# Designing a minibinder against a PaaI family thioesterase

The target was a PaaI family thioesterase from Alphaproteobacteria.

Target sequence: MTNEEFVDLLNRHPQPCATTLGQTLITVDQEAGRALSTFVAKPEFCHSKIIVQGGFLTGMVDTVMTQALFAIMGLDFVVPTLELKVSFLAPANPGILRGEGEVLRHGKHIAFLEGTLFNEGGAKLVRASATVRIFPKPPRN

Starting minibinder: SQFFNLKHIMRILRRVAANLVELVAARKGVSEEEMARKGKRILKGIRRRMKKAEAENGKFRMSDRQLIAALLEEKRALN

Modelled complex:
Amino acid sequence: MTNEEFVDLLNRHPQPCATTLGQTLITVDQEAGRALSTFVAKPEFCHSKIIVQGGFLTGMVDTVMTQALFAIMGLDFVVPTLELKVSFLAPANPGILRGEGEVLRHGKHIAFLEGTLFNEGGAKLVRASATVRIFPKPPRN
Amino acid sequence: SQFFNLKHIMRILRRVAANLVELVAARKGVSEEEMARKGKRILKGIRRRMKKAEAENGKFRMSDRQLIAALLEEKRALN
Repeated sequence: MTNEEFVDLLNRHPQPCATTLGQTLITVDQEAGRALSTFVAKPEFCHSKIIVQGGFLTGMVDTVMTQALFAIMGLDFVVPTLELKVSFLAPANPGILRGEGEVLRHGKHIAFLEGTLFNEGGAKLVRASATVRIFPKPPRN
Repeated sequence: SQFFNLKHIMRILRRVAANLVELVAARKGVSEEEMARKGKRILKGIRRRMKKAEAENGKFRMSDRQLIAALLEEKRALN
């Protein structure tokens, strides 16, 4: 499967949370384990007039990090997050945000991921790291 | 940076427009159908410009950086 075909597949079948976050996958690198996505930060995500709550930014960066892992491993896995550390570097406002995810290292059972969110102007809003567990998908009945 | 062909770029722009139409229609108090029609006109204009460039230069390519810039332009036009 080409990188472009992988992007098209994921965008045609988004997770419900990706729809909520206004997520669009832009590119992947299946060899390097990288993903680039955009998100739409809605006014409803704000805890004040114009400041997006950190929890929504956390969901965005977690999503793009996980997509980087799916890019390198494929989609026949369930990859629950075991630990997620998020640093909030600057306030975020409603608008289009950009996320970059990367697999630092993965084995059969565990992966280590990193991610960054940027505002429209290219300023860093979030830096995150994650440890995820890797399971084969269970068969459907 | 990766480079993309016109077909792939237009799929991305269409999806981002769909995500934005819902939000912008609610904010402006107009129907989603009306805003979706505006979005389609914007995308048709973008595609026309890019097809013209492709015809003049043989092959159209756009980096991921240029694609992000086009997405921001699309957002501004919907407002």

Nothing here rests on binding measurements; every structure and every effect was predicted.

## The N-terminal loop and helices 1 and 3

Trial 1 made F4I and D64E, and in a word, predicted binding was better. In the binder's N-terminal loop, Phe4 had rested on target Thr27, whereas Ile4 only grazed target Glu4. On helix 3, Asp64 had touched target Leu36; Glu64 kept that contact and also reached target Thr27, forming a hydrogen bond. Glutamate's extra methylene plausibly supplied the reach, although neither substitution was tested alone. Both entered the working design.

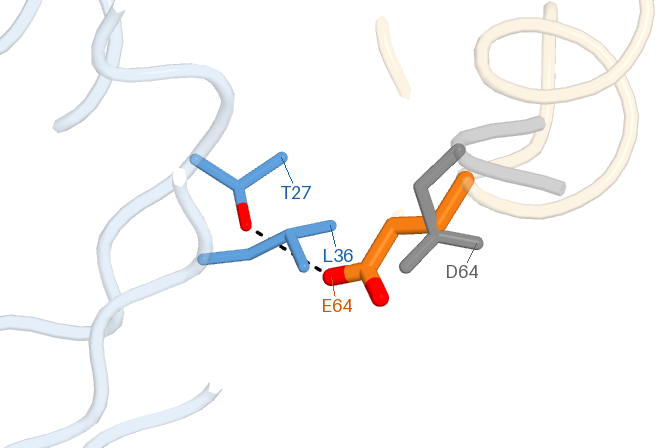
D64E beside target Thr27 and Leu36, with the old side chain in gray, the new one in orange and target residues in blue. In every panel, a dashed line is a polar contact in that particular model; the text goes by what most predictions agree on, which may be fewer bonds.

In trial 2, I12V, N19W and L20Y produced much weaker predicted binding, and were discarded. All lay on helix 1, where Ile12 had met target Ile26, Asn19 had hydrogen-bonded to the backbone of target Gly22, and Leu20 had covered target Val40. The variant could not be placed reliably on the target, so its new contacts were unknown. Large aromatic rings may have crowded a close-fitting surface, while the shorter valine may have left a gap.

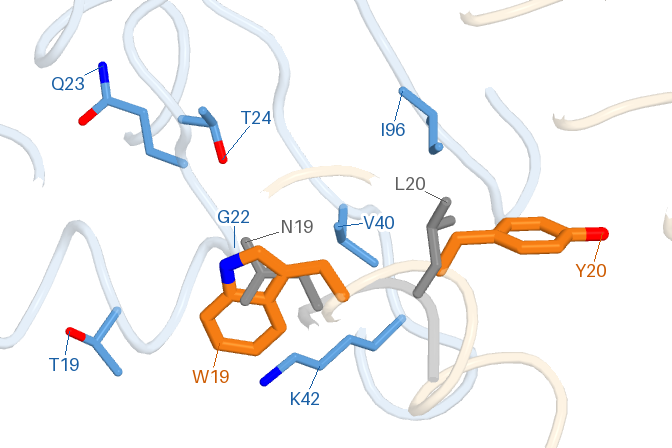
N19W and L20Y near target Gly22, Thr24, Val40 and Ile96.

Introduced in trial 3, N19G and L72Y caused a large predicted loss of binding, and were not kept. No dependable complex emerged. Glycine removed the Asn19 side chain from beside target Gly22, and its flexibility tends to destabilize helices. On helix 3, tyrosine put a bulky ring where Leu72 had lain against target Glu120. Either change could have been responsible.

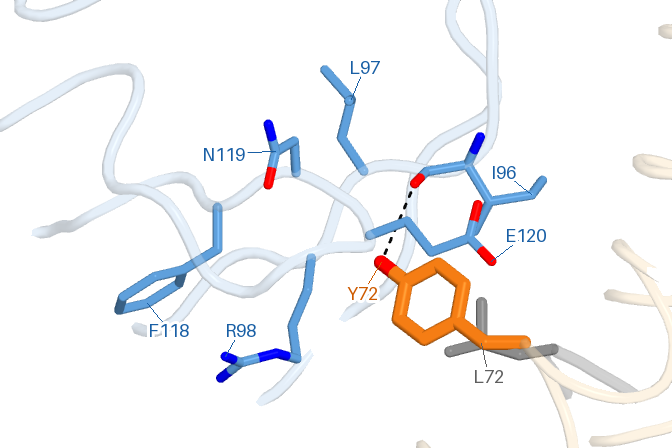
L72Y near target Ile96, Arg98 and Glu120.

## The two ends of helix 1

Trial 4 made A26Q alone, which was predicted to leave the design a better binder. Ala26, late in helix 1, had made no lasting contact, while Gln26 brushed target Pro43 and Glu44. Glutamine suits helices and offers an amide that can donate a hydrogen bond to a carboxylate. The new contacts were faint, but extending the interface at its edge was a reasonable explanation. Gln26 was carried forward.

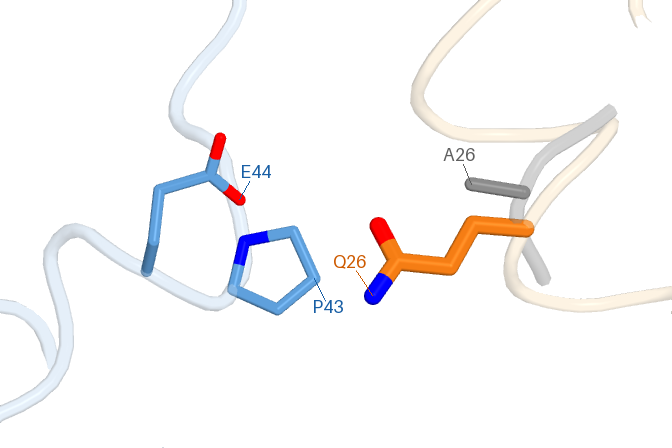
A26Q beside target Pro43 and Glu44.

The set in trial 5, F3Y, N19F and E64D, was predicted to underperform the working design by far, and was dropped. Binder Phe3 had been touching target Thr27, and Asn19 had sat against target Gly22 and Val40. With no trustworthy model of the complex, the causes could only be inferred. A ring at position 19 may have been too bulky, and returning to Asp64 probably gave up the hydrogen bond to target Thr27.

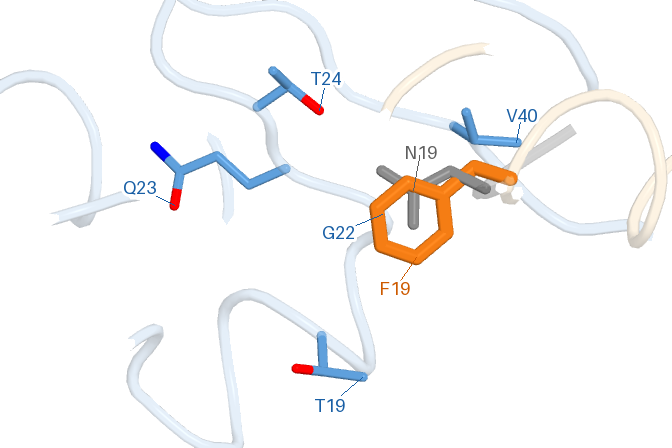
N19F near target Gly22, Thr24 and Val40.

Trial 6 combined H8L, K59T and L71I, and binding was predicted to be probably tighter. Early in helix 1, His8 had touched target Glu4 and Val7 and hydrogen-bonded to target Asp8. Leu8 gave up that bond but lay against all of these residues, plausibly suiting the valine and the carbon stems of the acidic side chains. Loop position 59 stayed clear of the target, and position 71 on helix 3 still only skimmed target Ile26, Thr38 and Ile96.

The binder's N-terminal loop also shifted: Ile4 replaced Phe3 against target Thr27, and the backbone of Asn5 hydrogen-bonded to target Glu4. The credit could not be divided, and all three substitutions were retained.

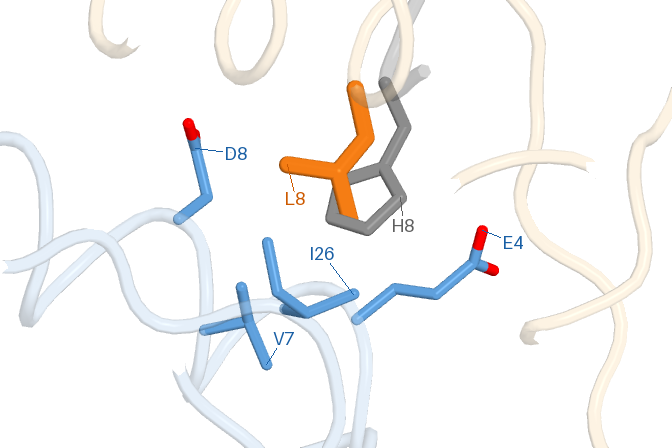
H8L beside target Glu4, Val7 and Asp8.

## The middle of helix 1 and the target's strands

Trial 7 tested Q2M, R15T and I68L; in short, predicted binding was far worse. Arg15 on helix 1 had stretched across target Asn11, Pro14 and Thr24, hydrogen-bonding to the backbones of Asn11 and Gln23 and to Thr24. Thr15 merely touched Thr24. Arginine's long stem and multiple donors suited these scattered partners, which threonine was probably too short to span.

There were other losses. Met2 lacked the hydrogen bond from Gln2 to the backbone of target Val28, Leu68 kept target Leu36 and Arg98 but lost Ile26, and binder Asn5 let go of target Glu4. Binder Arg11 gained a contact with target Arg12, a like charge. The set was rejected.

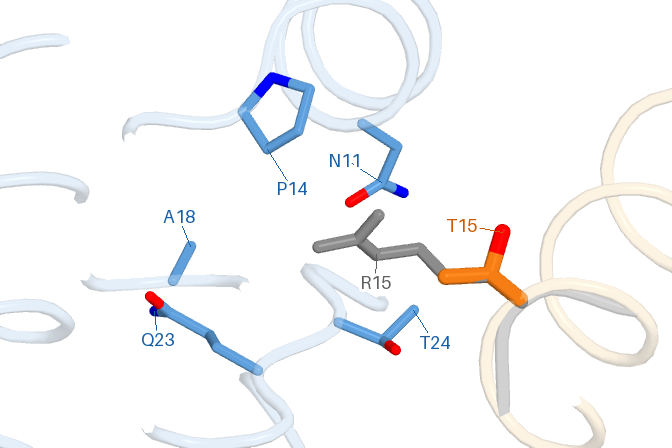
R15T near target Asn11, Pro14, Gln23 and Thr24.

What L20F, E22I and L72E produced in trial 8 was much weaker predicted binding, so none was kept. Binder Leu20 had contacted target Val40 and Ile96, Glu22 had formed a salt bridge with target Lys42, and Leu72 had lain against target Ile96 and Glu120. The new arrangement was too uncertain to read. Phenylalanine may have overfilled its site, isoleucine could not form the salt bridge, and Glu72 would have brought negative charge close to target Glu120.

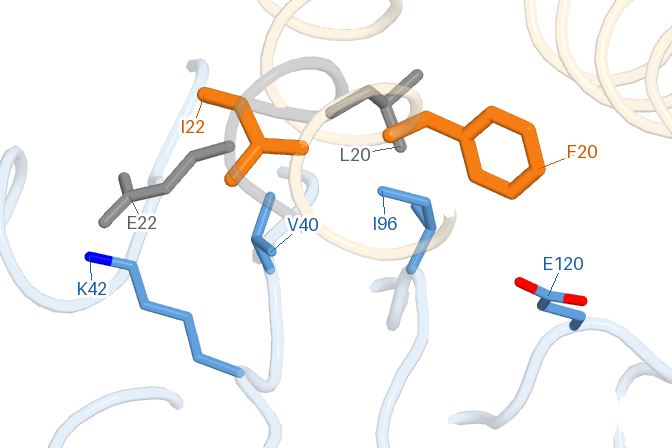
L20F and E22I near target Val40, Lys42 and Ile96.

On its own in trial 9, N19P brought a large predicted loss of binding, and was set aside. Asn19 had nestled against target Gly22 and Val40, but the proline variant had no convincing placement. Proline lacks the backbone NH needed within a helix and may have bent helix 1. Together with the tryptophan, glycine and phenylalanine variants, this suggested a site needing a modest side chain on a regular helix, though only proline was tested alone.

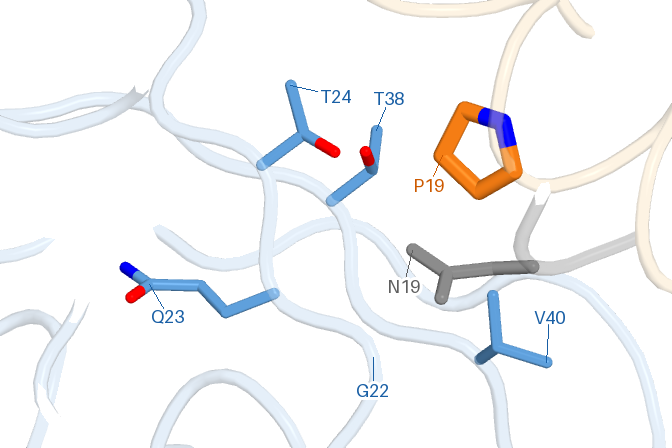
N19P near target Gly22, Thr24 and Val40.

Trial 10 made L23W, predicted to leave the design a far poorer binder. Leu23 on helix 1 had touched target Val40 and Pro43. Trp23 kept these and added target Pro94 and Gly95, but binder Asn19 lost its contact with target Val40. The large indole may have wedged the helix away from its best fit, a reminder that touching more residues need not help. Leu23 stayed.

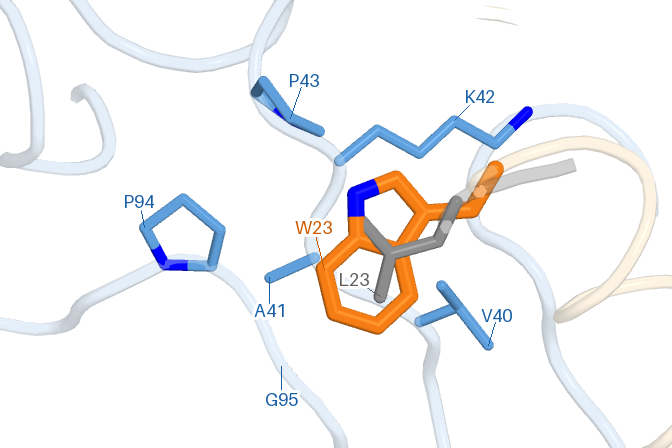
L23W among target Val40, Pro43, Pro94 and Gly95.

## Helix 1 and the target's N-terminal helix

The set in trial 11, L8H, I12S and R27Y, fell far below the working design in predicted binding and was discarded. No reliable complex was obtained. Binder Leu8 had covered target Glu4, Val7 and Asp8, Ile12 had met target Thr24 and Ile26, and Arg27 had only grazed target Pro94. Histidine at position 8 had been tolerated earlier, so a likelier suspect was the small, polar Ser12, which would have left a hydrophobic patch uncovered.

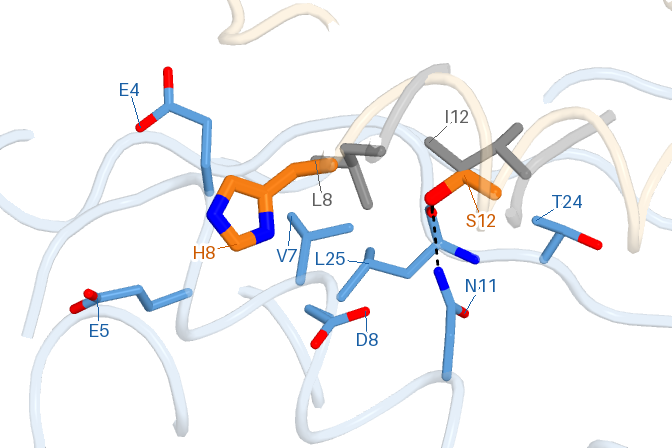
I12S and L8H near target Glu4, Val7, Asp8 and Thr24.

Trial 12 combined R11Y, R15N and I71S, and predicted binding was probably far looser. The variant again lacked a credible placement. Tyrosine could not keep the salt bridge from binder Arg11 to target Asp8, and serine removed hydrophobic bulk at position 71, which had lightly touched the target's strands. Like threonine before it, Asn15 was probably too short to reproduce the network around target Asn11, Gln23 and Thr24. The working design stood.

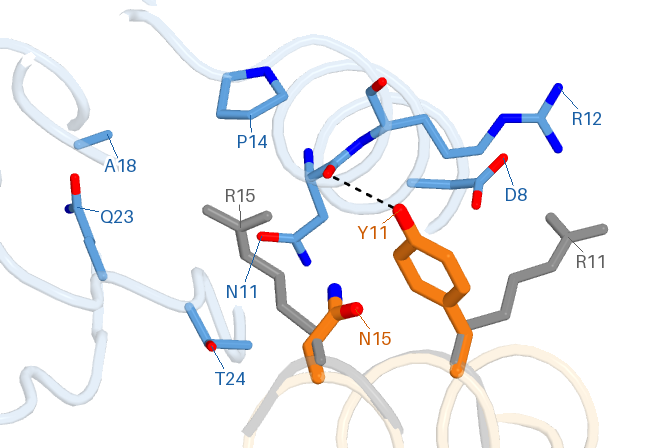
R15N and R11Y near target Asp8, Asn11, Gln23 and Thr24.

For F3R and R11K in trial 13, the predicted verdict was far worse, and neither was kept. Arg3 brushed target Glu4 just as Phe3 had. Lys11, like Arg11, formed a salt bridge with target Asp8 while sitting near the positive target Arg12. Elsewhere, binder Asn19 lost target Val40 and binder Ile68 lost target Leu36. The local contacts did not explain so large a drop.

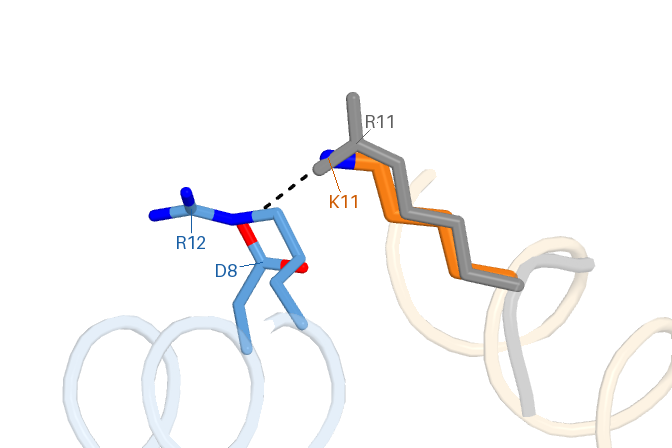
R11K beside target Asp8 and Arg12.

In trial 14, L8P, L20T and E22R produced much weaker predicted binding, with no dependable complex, and were rejected. Proline may have disturbed helix 1 where Leu8 had met the target's N-terminal helix. Threonine offered less hydrophobic surface than Leu20 to target Val40 and Ile96, and Arg22 put a positive charge opposite target Lys42. Since tyrosine, phenylalanine and threonine at position 20 all appeared in poorer designs, leucine's size and shape may have mattered.

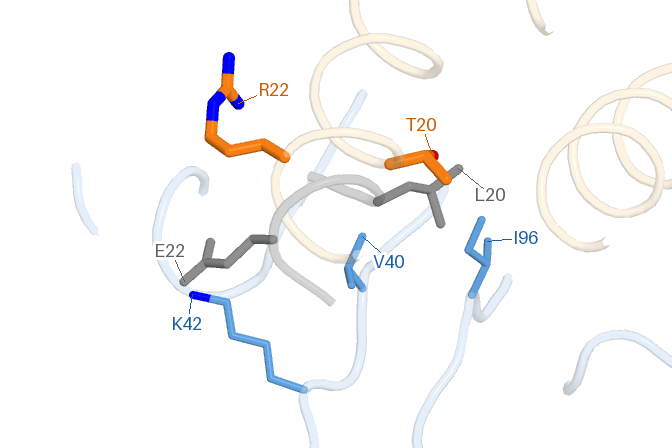
E22R and L20T near target Val40, Lys42 and Ile96.

## The rim of the interface

Introduced in trial 15, R27Q, K51R and E74M produced a predicted gain in binding, and all joined the working design. Gln27 on helix 1 skimmed target Pro94 as Arg27 had. Position 51 on helix 2 and position 74 on helix 3 made no lasting target contact before or after. The contacts gave no explanation; an effect on the binder's own fold was possible.

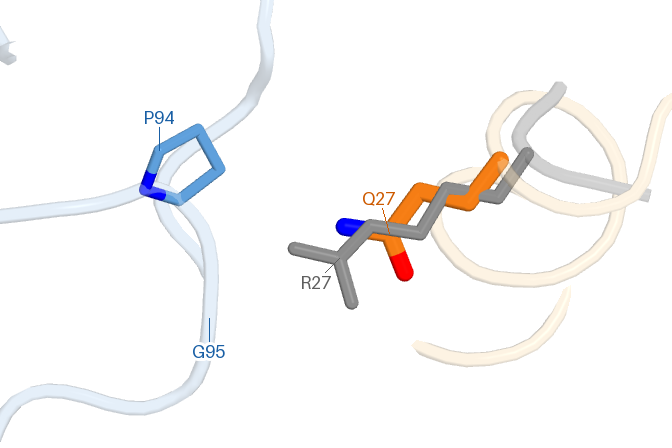
R27Q near target Pro94 and Gly95.

Trial 16 made F3R, N5R and L8N, which left predicted binding about unchanged. Binder Arg3 again only brushed target Glu4. Arg5 kept the backbone hydrogen bond to that glutamate and traded the side-chain hydrogen bond of Asn5 for a salt bridge. Asn8 hydrogen-bonded to it too, but lost target Val7 and Asp8, while binder Gln2 regained its bond to the backbone of target Val28. Polar gains may have offset the lost packing. The set was not adopted.

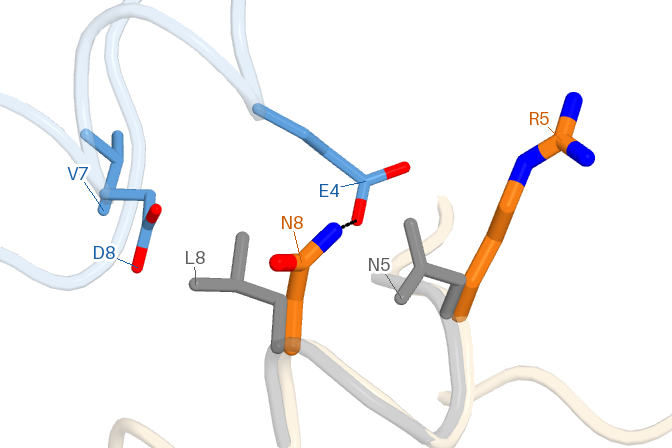
L8N and N5R beside target Glu4, Val7 and Asp8.

The set in trial 17, R11V, E22P and R61K, roughly matched the working design in predicted binding and was not carried forward. Binder Val11 only grazed target Asp8, Asn11 and Arg12, losing the salt bridge to Asp8 but also the like-charge pairing with Arg12. Pro22 gave up the bridge to target Lys42, and Lys61, in a loop, gave up the bridge to target Glu4. These charge pairs apparently contributed little overall, perhaps because water competes well at an interface's edge. Why proline was tolerated at this helical position was unclear.

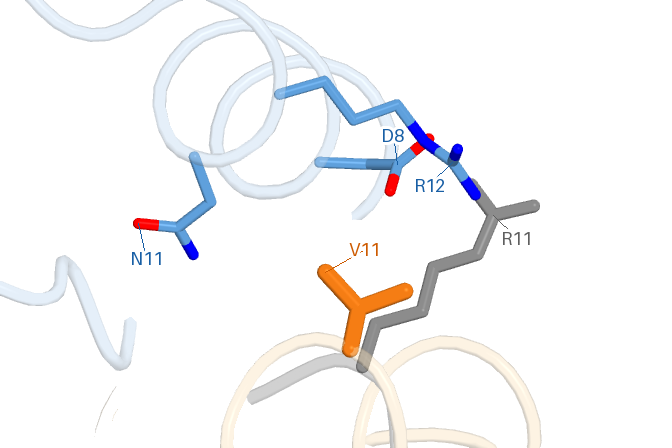
R11V near target Asp8, Asn11 and Arg12.

## What the target wants from a binder

The best design was the one reached in trial 15, carrying F4I, H8L, A26Q, R27Q, K51R, K59T, D64E, L71I and E74M. It was predicted to bind far better than the starting design, and its interface was modelled with confidence.

Final minibinder: SQFINLKLIMRILRRVAANLVELVAQQKGVSEEEMARKGKRILKGIRRRMRKAEAENGTFRMSERQLIAAILEMKRALN

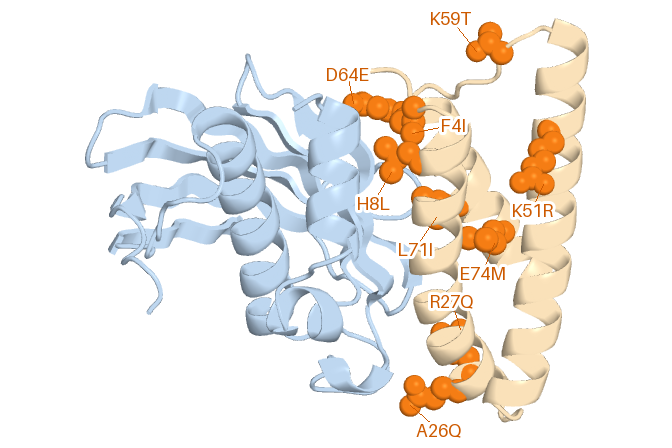
The final complex, with the target in pale blue, the binder in pale orange and side chains that differ from the start as orange spheres.

The predictions favored an aliphatic face laid across the target's strands. On helix 1, binder Ile12 met target Ile26, Val16 met Thr24, Leu20 met Val40 and Ile96, and Leu23 met Val40 and Pro43. On helix 3, binder Leu67 met target Ile26, Ile68 met Arg98, and Leu72 and Lys75 met Ile96 and Glu120. Much of this support came from combined substitutions, and Val16, Leu67 and Lys75 were never varied.

Among the binder's polar positions, the predictions favored a long hydrogen-bond donor, arginine, at 15 and the compact asparagine at 19. They also favored side chains with enough reach at the edges: Gln26, which ultimately hydrogen-bonded to target Glu44, and Glu64 beside target Thr27. Leu8 fitted the target's N-terminal helix, though that region allowed polar alternatives, and the salt bridges from binder positions 11, 22 and 61 appeared dispensable.

The predictions argued most directly against proline at binder position 19 and tryptophan at 23. Less directly, they disfavored aromatic rings at 19, 20 and 72, smaller side chains at 12, 15 and 20, glycine at 19, and charges matching nearby target Lys42 or Glu120.